The target is a PilZ domain-containing protein from Lysobacter.

Target sequence: MTTEGNETGGRRAPRQAVDVLVPVVNAMTQRAMGLTRDISRGGMKMQVVEPLVDQALYQVRMELPMGEGRLPVEAGAQVVRQQREPDGAVLVGLRFVHLETAHRERLGDWLLASGVDAGTS

Starting minibinder sequence: QKESPEKALIGLVKRLIEKLEKSPPPDIKKNVEIYYEFFKDIGLVPEAFEELKKKAEKMSPEEVKKELIKVLKEILKELKQ

Co-folded model of the target and the binder:
Amino acid sequence: MTTEGNETGGRRAPRQAVDVLVPVVNAMTQRAMGLTRDISRGGMKMQVVEPLVDQALYQVRMELPMGEGRLPVEAGAQVVRQQREPDGAVLVGLRFVHLETAHRERLGDWLLASGVDAGTS
Amino acid sequence: QKESPEKALIGLVKRLIEKLEKSPPPDIKKNVEIYYEFFKDIGLVPEAFEELKKKAEKMSPEEVKKELIKVLKEILKELKQ
């Protein structure tokens, strides 16, 4: 039962994902894949321009907005969930299965700035 | 079963318009640049989008939001043809 876990009942539960619309590109083909719905340390949800292959591994790249700049993040991501909606939208859940150290650190920095920006610095 | 790629993109654009109307991002002008890059990669940049990208710095955020929604509706209309 998670309804008790709204922002007060959950005792300051850490943010798991950031709601954000960020373009995602297939790093191998340079083609647009979609726009994110949220991003977390372990993966992302994305609306895609065309359906992906279930369970397939994609090399993805995105530019995460931070301040006046952008943080490039590239990852190997596996399709773990794909859902087609009545309005035609295709929503995909991806799990990050590989990030090089620098990209993992950029993602971590971005998540920290997005989720803990309320004065923990 | 497998629909045309246009249906998935139509759904994406519809939901982007809805998001901008209900919960616009705090820095709409940066989003114009990000969305322009995305739609340029897809090949869906009407002339109005080119103009918006050029003029956005001189416009208020609310003017930019309204124009961005108009541009997305043009893209949506073209996809449905």

Every structure here is a prediction, and every statement about binding is inferred from those structures, with nothing measured.

## Mutant 1: Y35L

Tyr35, on the binder's second helix, rests against the target's Leu21. Is the Y35L mutant a weaker or stronger partner for the target than the starting design?

Stronger, the prediction suggests. The new leucine contacts the target's own Leu35 instead, and the binder's Lys19 gains a salt bridge to the target's Asp19. A compact aliphatic side chain may fit this hydrophobic patch more easily than a bulky tyrosine. Y35L is kept, and this mutant becomes the baseline, the design on which further edits are made.

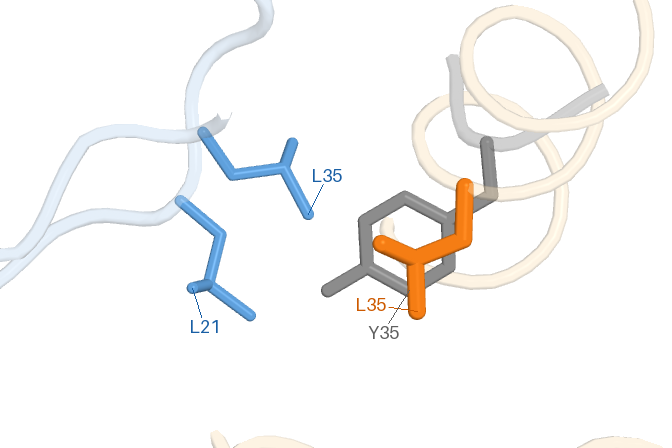
Y35L beside the target's Leu21 and Leu35, with the old side chain in gray, the new one in orange and target residues in blue. These views use one predicted model apiece and draw its polar contacts as dashes; some don't hold up in repeat predictions, and the text doesn't count them.

## Mutant 2: A8I and F38L

Ala8, on the binder's first helix, only grazes the target around Val49 and Val90, while Phe38 on the second helix covers the target's Pro23, Gly34, Leu35 and Val49. Does combining A8I with F38L weaken or strengthen the association?

It weakens the predicted association greatly. Ile8 reaches the target's Val49, Pro51 and Val90, but Leu38 holds only the target's Leu35. Losing the broad aromatic ring is a plausible cause, though this pair cannot separate the two effects. Neither edit is kept.

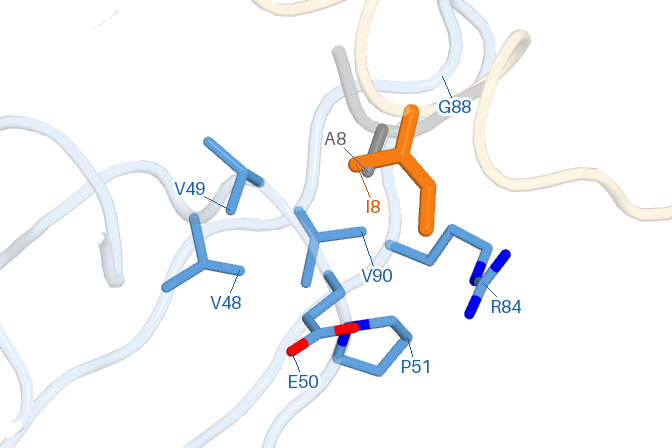
A8I among target residues including Val49, Pro51 and Val90.

## Mutant 3: F38Y

F38Y adds a hydroxyl to the binder ring that lies against the target's Pro23, Gly34, Leu35 and Val49. Is this mutant predicted to be the better binder?

No, it is predicted to be far worse than the baseline. Tyr38 keeps the other contacts but loses the target's Val49, and new packing by the binder's Lys7 and Ala8 does not compensate. A hydroxyl is costly to bury without a hydrogen-bond partner, which may explain why this nonpolar patch takes it so poorly. Phe38 stays.

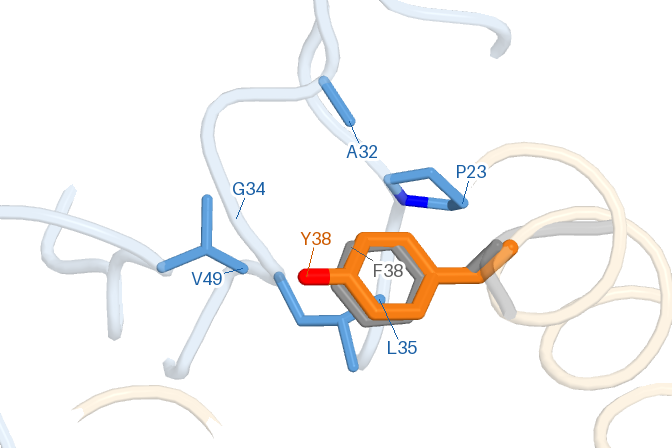
F38Y with the target's Pro23, Ala32, Gly34, Leu35 and Val49.

## Mutant 4: P5Y and K7S

The binder's Pro5 brushes the target's Val49, and its Lys7 sits loosely by the target's Arg84 and Asp87 to Ala89. Is the design a worse binder after P5Y and K7S than the baseline is?

No, it is expected to bind about the same. Tyr5 leans on the target's Val49 and Glu50, while Ser7 remains as peripheral as the lysine was. Extra contact at this edge may be worth little, or the edits may offset each other. The baseline is unchanged.

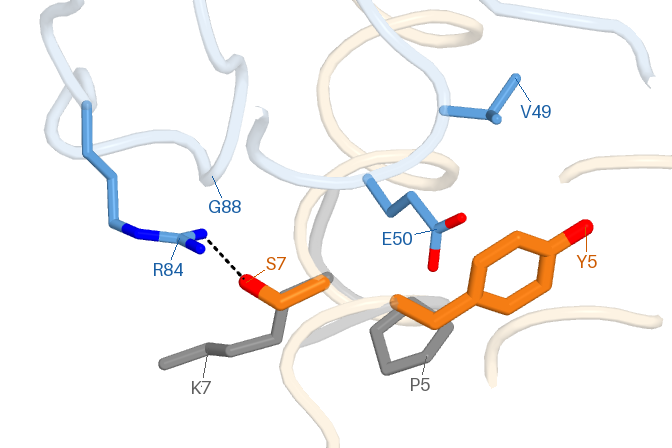
P5Y and K7S near the target's Val49, Glu50, Arg84 and Gly88.

## Mutant 5: L9A

The binder's Leu9 presses against the target's Val49. Does trimming it with L9A push affinity up or down?

In neither direction, as computed. Ala9 hardly reaches Val49, but the binder's neighboring Ala8 now packs against that valine, which may cover the loss. With no clear gain, Leu9 remains.

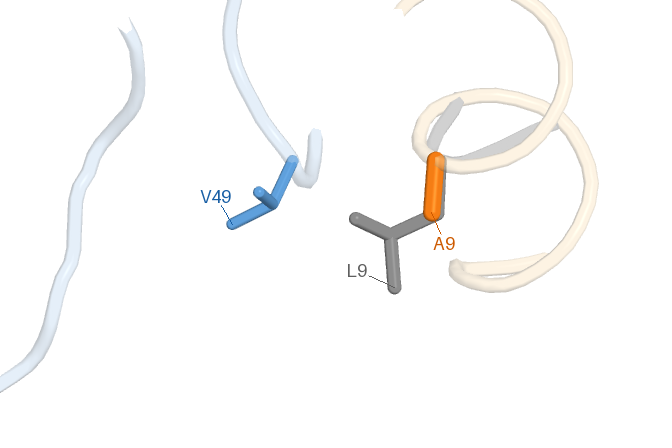
L9A next to the target's Val49.

## Mutant 6: K19R

The binder's Lys19 forms a salt bridge with the target's Asp19 and lies along the target's Leu21. What is the best estimate for K19R: does it strengthen, weaken or preserve binding?

It weakens binding, by this computed estimate. Arg19 loses both interactions and ends up near the target's Arg37. The edit conserves positive charge but apparently moves it from an attractive setting to a repulsive one, so it is dropped.

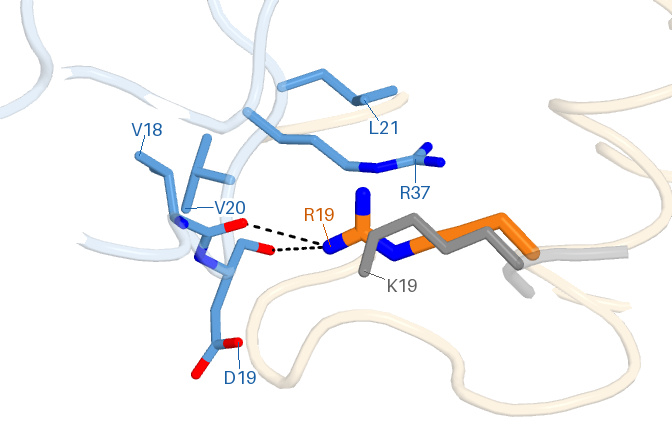
K19R with target residues including Asp19, Leu21 and Arg37.

## Mutant 7: K7R and F38M

The binder's Lys7 skims the target around Gly88, and its Phe38 spans the target's Pro23, Gly34, Leu35 and Val49. Is the mutant with K7R and F38M a weaker or stronger partner?

Weaker, it appears from the prediction. Arg7 hydrogen-bonds to the backbone of the target's Pro86 and meets Gly88, but Met38 retains only the target's Leu35. The salt bridge from the binder's Glu37 to the target's Arg70 also goes, although another forms between binder Glu3 and target Arg84. A flexible methionine probably cannot replace the flat ring, but its effect is not isolated here. Both edits are set aside.

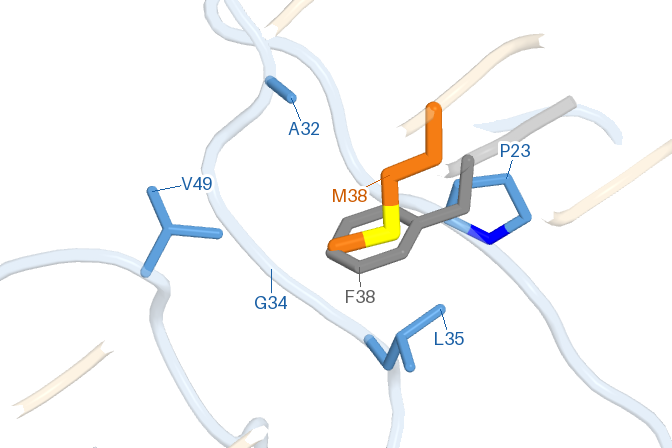
F38M with the target's Pro23, Ala32, Gly34, Leu35 and Val49.

## Mutant 8: K30E

In the baseline, the binder's Lys30 makes only glancing contact with the target's Pro65 and Gly67. Does reversing its charge with K30E weaken or strengthen the association?

It does neither, according to the prediction. Glu30 settles against the target's Pro65 without forming a salt bridge, so the sign of the charge seems to matter little here. The baseline keeps Lys30.

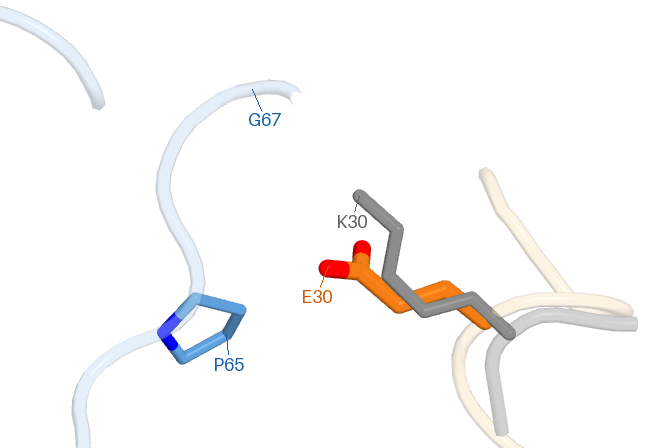
K30E beside the target's Pro65 and Gly67.

## Mutant 9: L12F and I42L

The binder's Leu12 sits on the target's Gln47, while its Ile42 lies just within reach of the target's Ala32 and Val49. Is the mutant carrying L12F and I42L predicted to be the better binder?

No, it is predicted to be much worse. Phe12 touches the target's Leu35, Gln47, Val48 and Val49, and Leu42 meets Ala32. However, the binder's Leu16 loses the target's Leu21, and the binder's Leu35 shifts from the target's Leu35 to Leu21. The larger ring may disturb neighboring packing, though I42L could share the cost. Neither is carried forward.

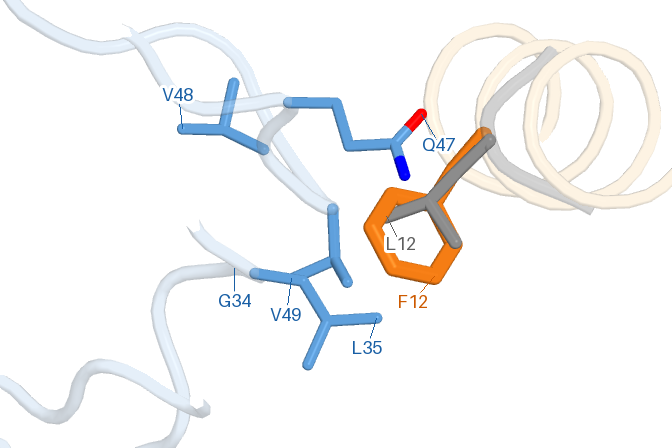
L12F with the target's Gly34, Leu35, Gln47, Val48 and Val49.

## Mutant 10: F38L

F38L now comes alone, removing the binder ring that covers the target's Pro23, Gly34, Leu35 and Val49. Is this a worse binder than the baseline?

Yes, its modelled binding is worse. Leu38 reaches only the target's Leu35, and the binder's Glu37 loses its salt bridge to the target's Arg70, despite some added packing nearby. Hydrophobicity alone seems insufficient without the ring's breadth. The drop is smaller than in mutant 2, hinting that A8I did additional harm there. Phe38 is retained.

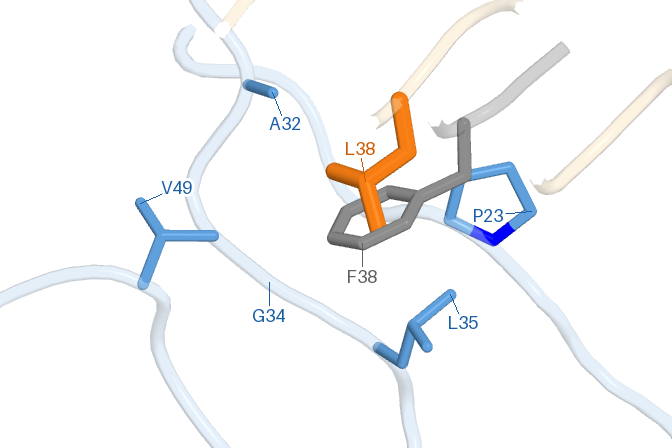
F38L with the target's Pro23, Ala32, Gly34, Leu35 and Val49.

## Mutant 11: L12T and N31I

The binder's Leu12 contacts the target's Gln47, and its Asn31 lightly touches the target's Leu21. Do L12T and N31I together push affinity up or down?

Down, and by a large predicted margin. Thr12 makes hydrogen bonds with the target's Gln47 and the backbone of Val48, and Ile31 packs against Leu21, while the binder's Lys19 loses its salt bridge. New hydrogen bonds must replace existing ones to water, so they may not repay the loss of a buried leucine. Either edit could contribute, and both are discarded.

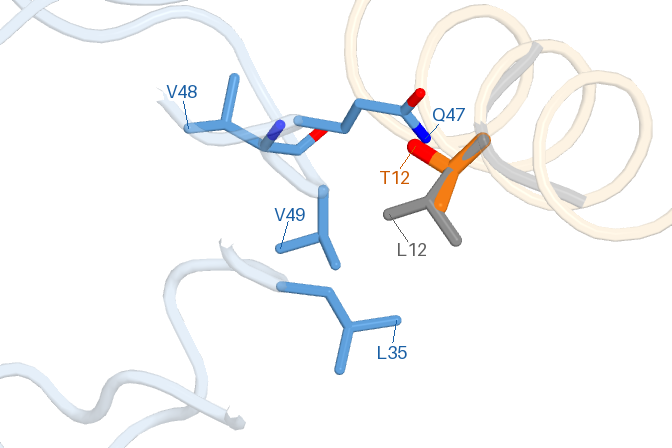
L12T with the target's Leu35, Gln47, Val48 and Val49.

## Mutant 12: L12F

Here L12F is the only edit, enlarging the binder's leucine that rests on the target's Gln47. Is it likely to strengthen, weaken or preserve binding?

The computed estimate is that it weakens binding. Phe12 spreads over the target's Gly34, Leu35, Gln47 and Val49, but the binder's Leu16, Lys19 and Leu35 lose their respective contacts with the target's Leu21, Asp19 and Leu35. The ring seems to gain its place at its neighbors' expense. The steeper fall in mutant 9 suggests that I42L added a penalty there. Leu12 stays.

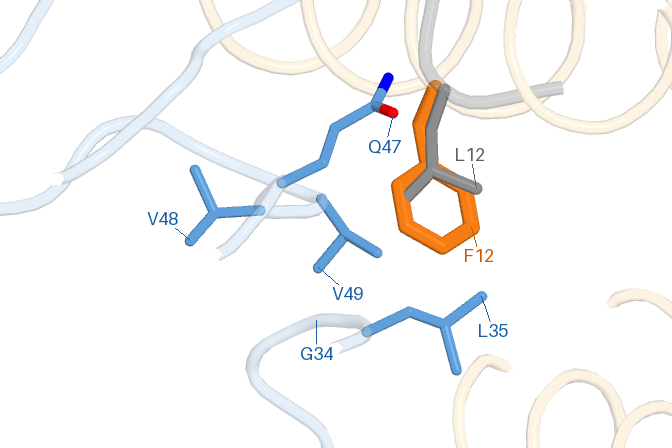
L12F beside the target's Gly34, Leu35 and Gln47 to Val49.

## Mutant 13: K30F

K30F puts an aromatic ring where the binder's lysine grazes the target's Pro65 and Gly67. Does that make a weaker or stronger partner?

A weaker one, as modelled. Phe30 lies against the target's Pro65, as glutamate did without penalty, so the contacts do not explain the result. Perhaps a large nonpolar group is poorly suited to this edge of the interface. The edit is not kept.

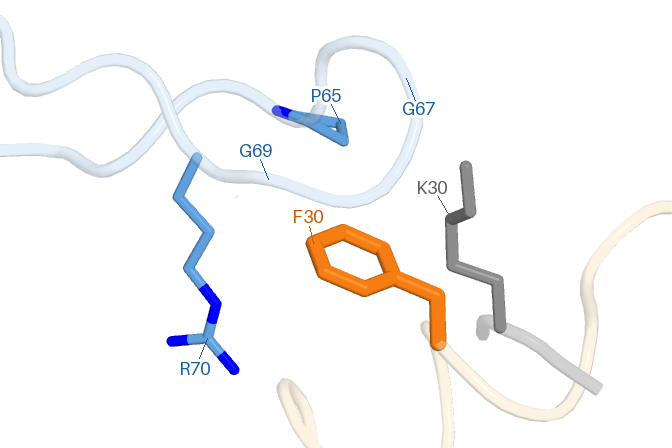
K30F near the target's Pro65, Gly67, Gly69 and Arg70.

## Mutant 14: G11A and I34P

The binder's Gly11 faces the target's Asp87, Gly88 and Ala89 with little contact, and its Ile34 rests on the target's Pro23. Does the combination of G11A and I34P weaken or strengthen the association?

It strengthens the predicted association. Ala11 fits against Asp87, Gly88 and Ala89, and Pro34 touches both Pro23 and Arg70 on the target. The binder's Leu12 also gains the target's Leu35 and Val48, although Lys19 loses its salt bridge.

Alanine plausibly fills a small gap while steadying the helix. Proline often disrupts helices, but here its compact ring may allow a closer fit. Neither edit can be credited alone, and both join Y35L in the new baseline.

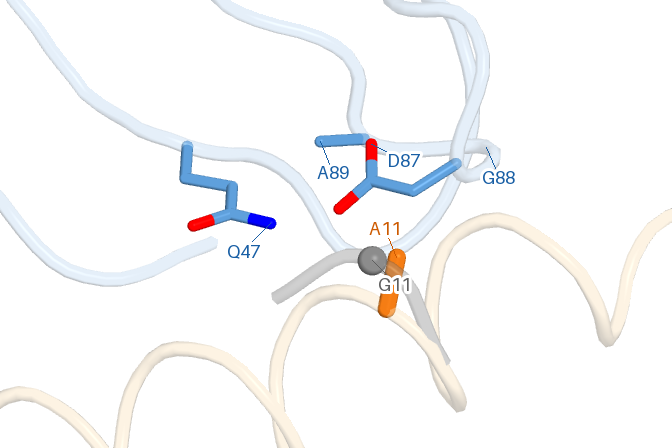
G11A with the target's Gln47, Asp87, Gly88 and Ala89.

## Mutant 15: L16T and K30V

In this baseline, the binder's Leu16 bridges the target's Leu21 and Leu35, and its Lys30 hydrogen-bonds to the backbone of the target's Gly67. Is the mutant with L16T and K30V predicted to be the better binder?

No, it is predicted to be worse. Thr16 keeps the target's Leu21 and hydrogen-bonds to Arg37 but gives up Leu35. Val30 has no lasting contact, and the binder's Glu37 parts from the target's Arg70. Reduced hydrophobic packing and lost polar links could both matter. The baseline stands.

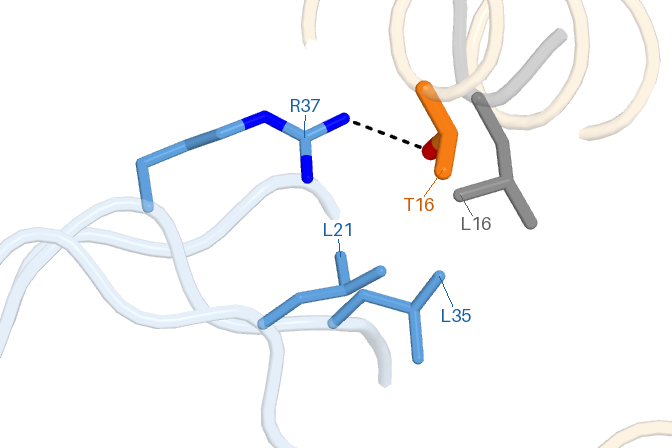
L16T with the target's Leu21, Leu35 and Arg37.

## Mutant 16: I42P

Ile42, on the binder's second helix, now packs against the target's Ala32. Is the design a worse binder after I42P?

Yes, it is expected to bind worse than the baseline. Pro42 makes no consistent contact with the target. The binder's Glu37 loses its salt bridge, while Lys19 regains its own. Proline probably lacks the reach of isoleucine and may distort this part of the helix, so Ile42 remains.

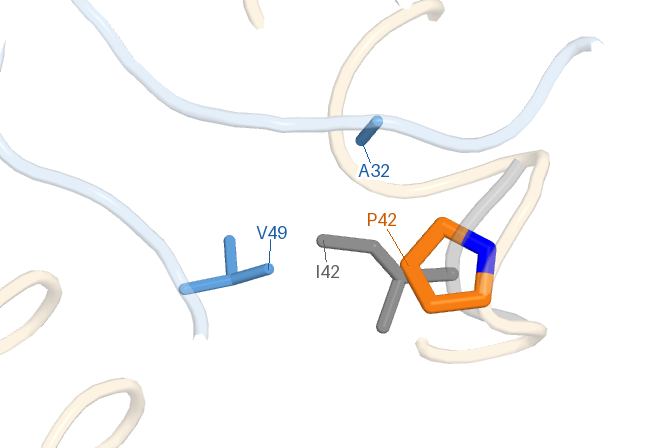
I42P near the target's Ala32 and Val49.

## Mutant 17: L12H and K30Y

The binder's Leu12 now nestles among the target's Leu35, Gln47, Val48 and Val49, while its Lys30 bonds to the backbone of the target's Gly67. Which way do L12H and K30Y push affinity?

Sharply down, in the prediction. His12 keeps only the target's Gln47, Tyr30 merely brushes the loop around Gly67, and the binder's Glu37 loses its salt bridge. A polar ring in a largely hydrophobic site is a likely cause, though K30Y may contribute. Neither edit is adopted.

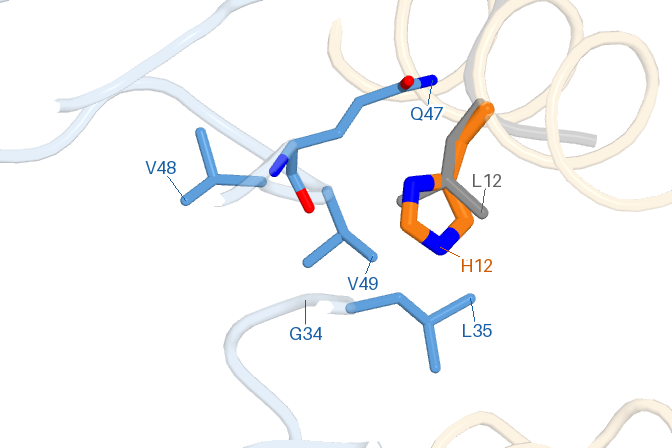
L12H with the target's Gly34, Leu35, Gln47, Val48 and Val49.

## The final design

The best design is mutant 14, which carries G11A, I34P and Y35L and is predicted to bind far better than the start, with a confidently modelled interface.

Final sequence: QKESPEKALIALVKRLIEKLEKSPPPDIKKNVEPLYEFFKDIGLVPEAFEELKKKAEKMSPEEVKKELIKVLKEILKELKQ

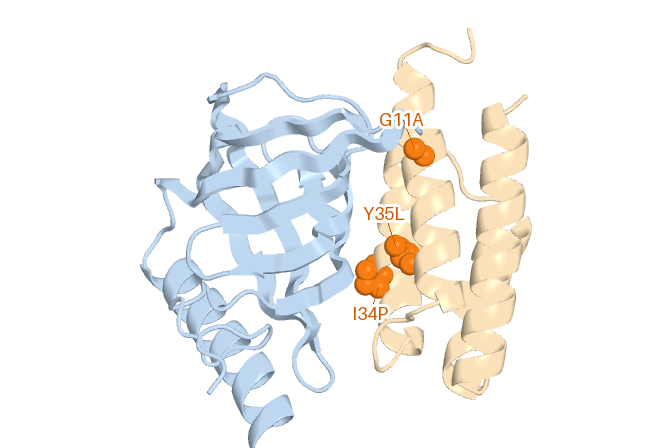
The final complex, with the target in pale blue, the binder in pale orange and side chains that differ from the start as orange spheres.

## What this target wants

The predictions favor two helices laying closely fitted nonpolar side chains across the target's Leu21, Pro23, Leu35 and Gln47 to Val49. Binder position 38 favors phenylalanine, as every replacement loses the target's Val49 and appears only in poorer designs. Position 12 favors leucine: phenylalanine seems too bulky, and both mutants with a polar residue there fare much worse, though each carries a second edit. Leucine beats tyrosine at binder position 35, Ala11 and Pro34 help as a pair, and Leu16 and Ile42 appear worth keeping.

Around this core, the binder's Arg15 pairs with the target's Glu85 and Asp87, and its Glu37 with the target's Arg70, although neither binder residue is tested by an edit. Binder positions 5, 7 and 9 tolerate the edits tried, and position 30 accepts either charge. The predictions argue against arginine at 19, phenylalanine at 30, proline at 42, and added bulk that wins contacts by displacing its neighbors.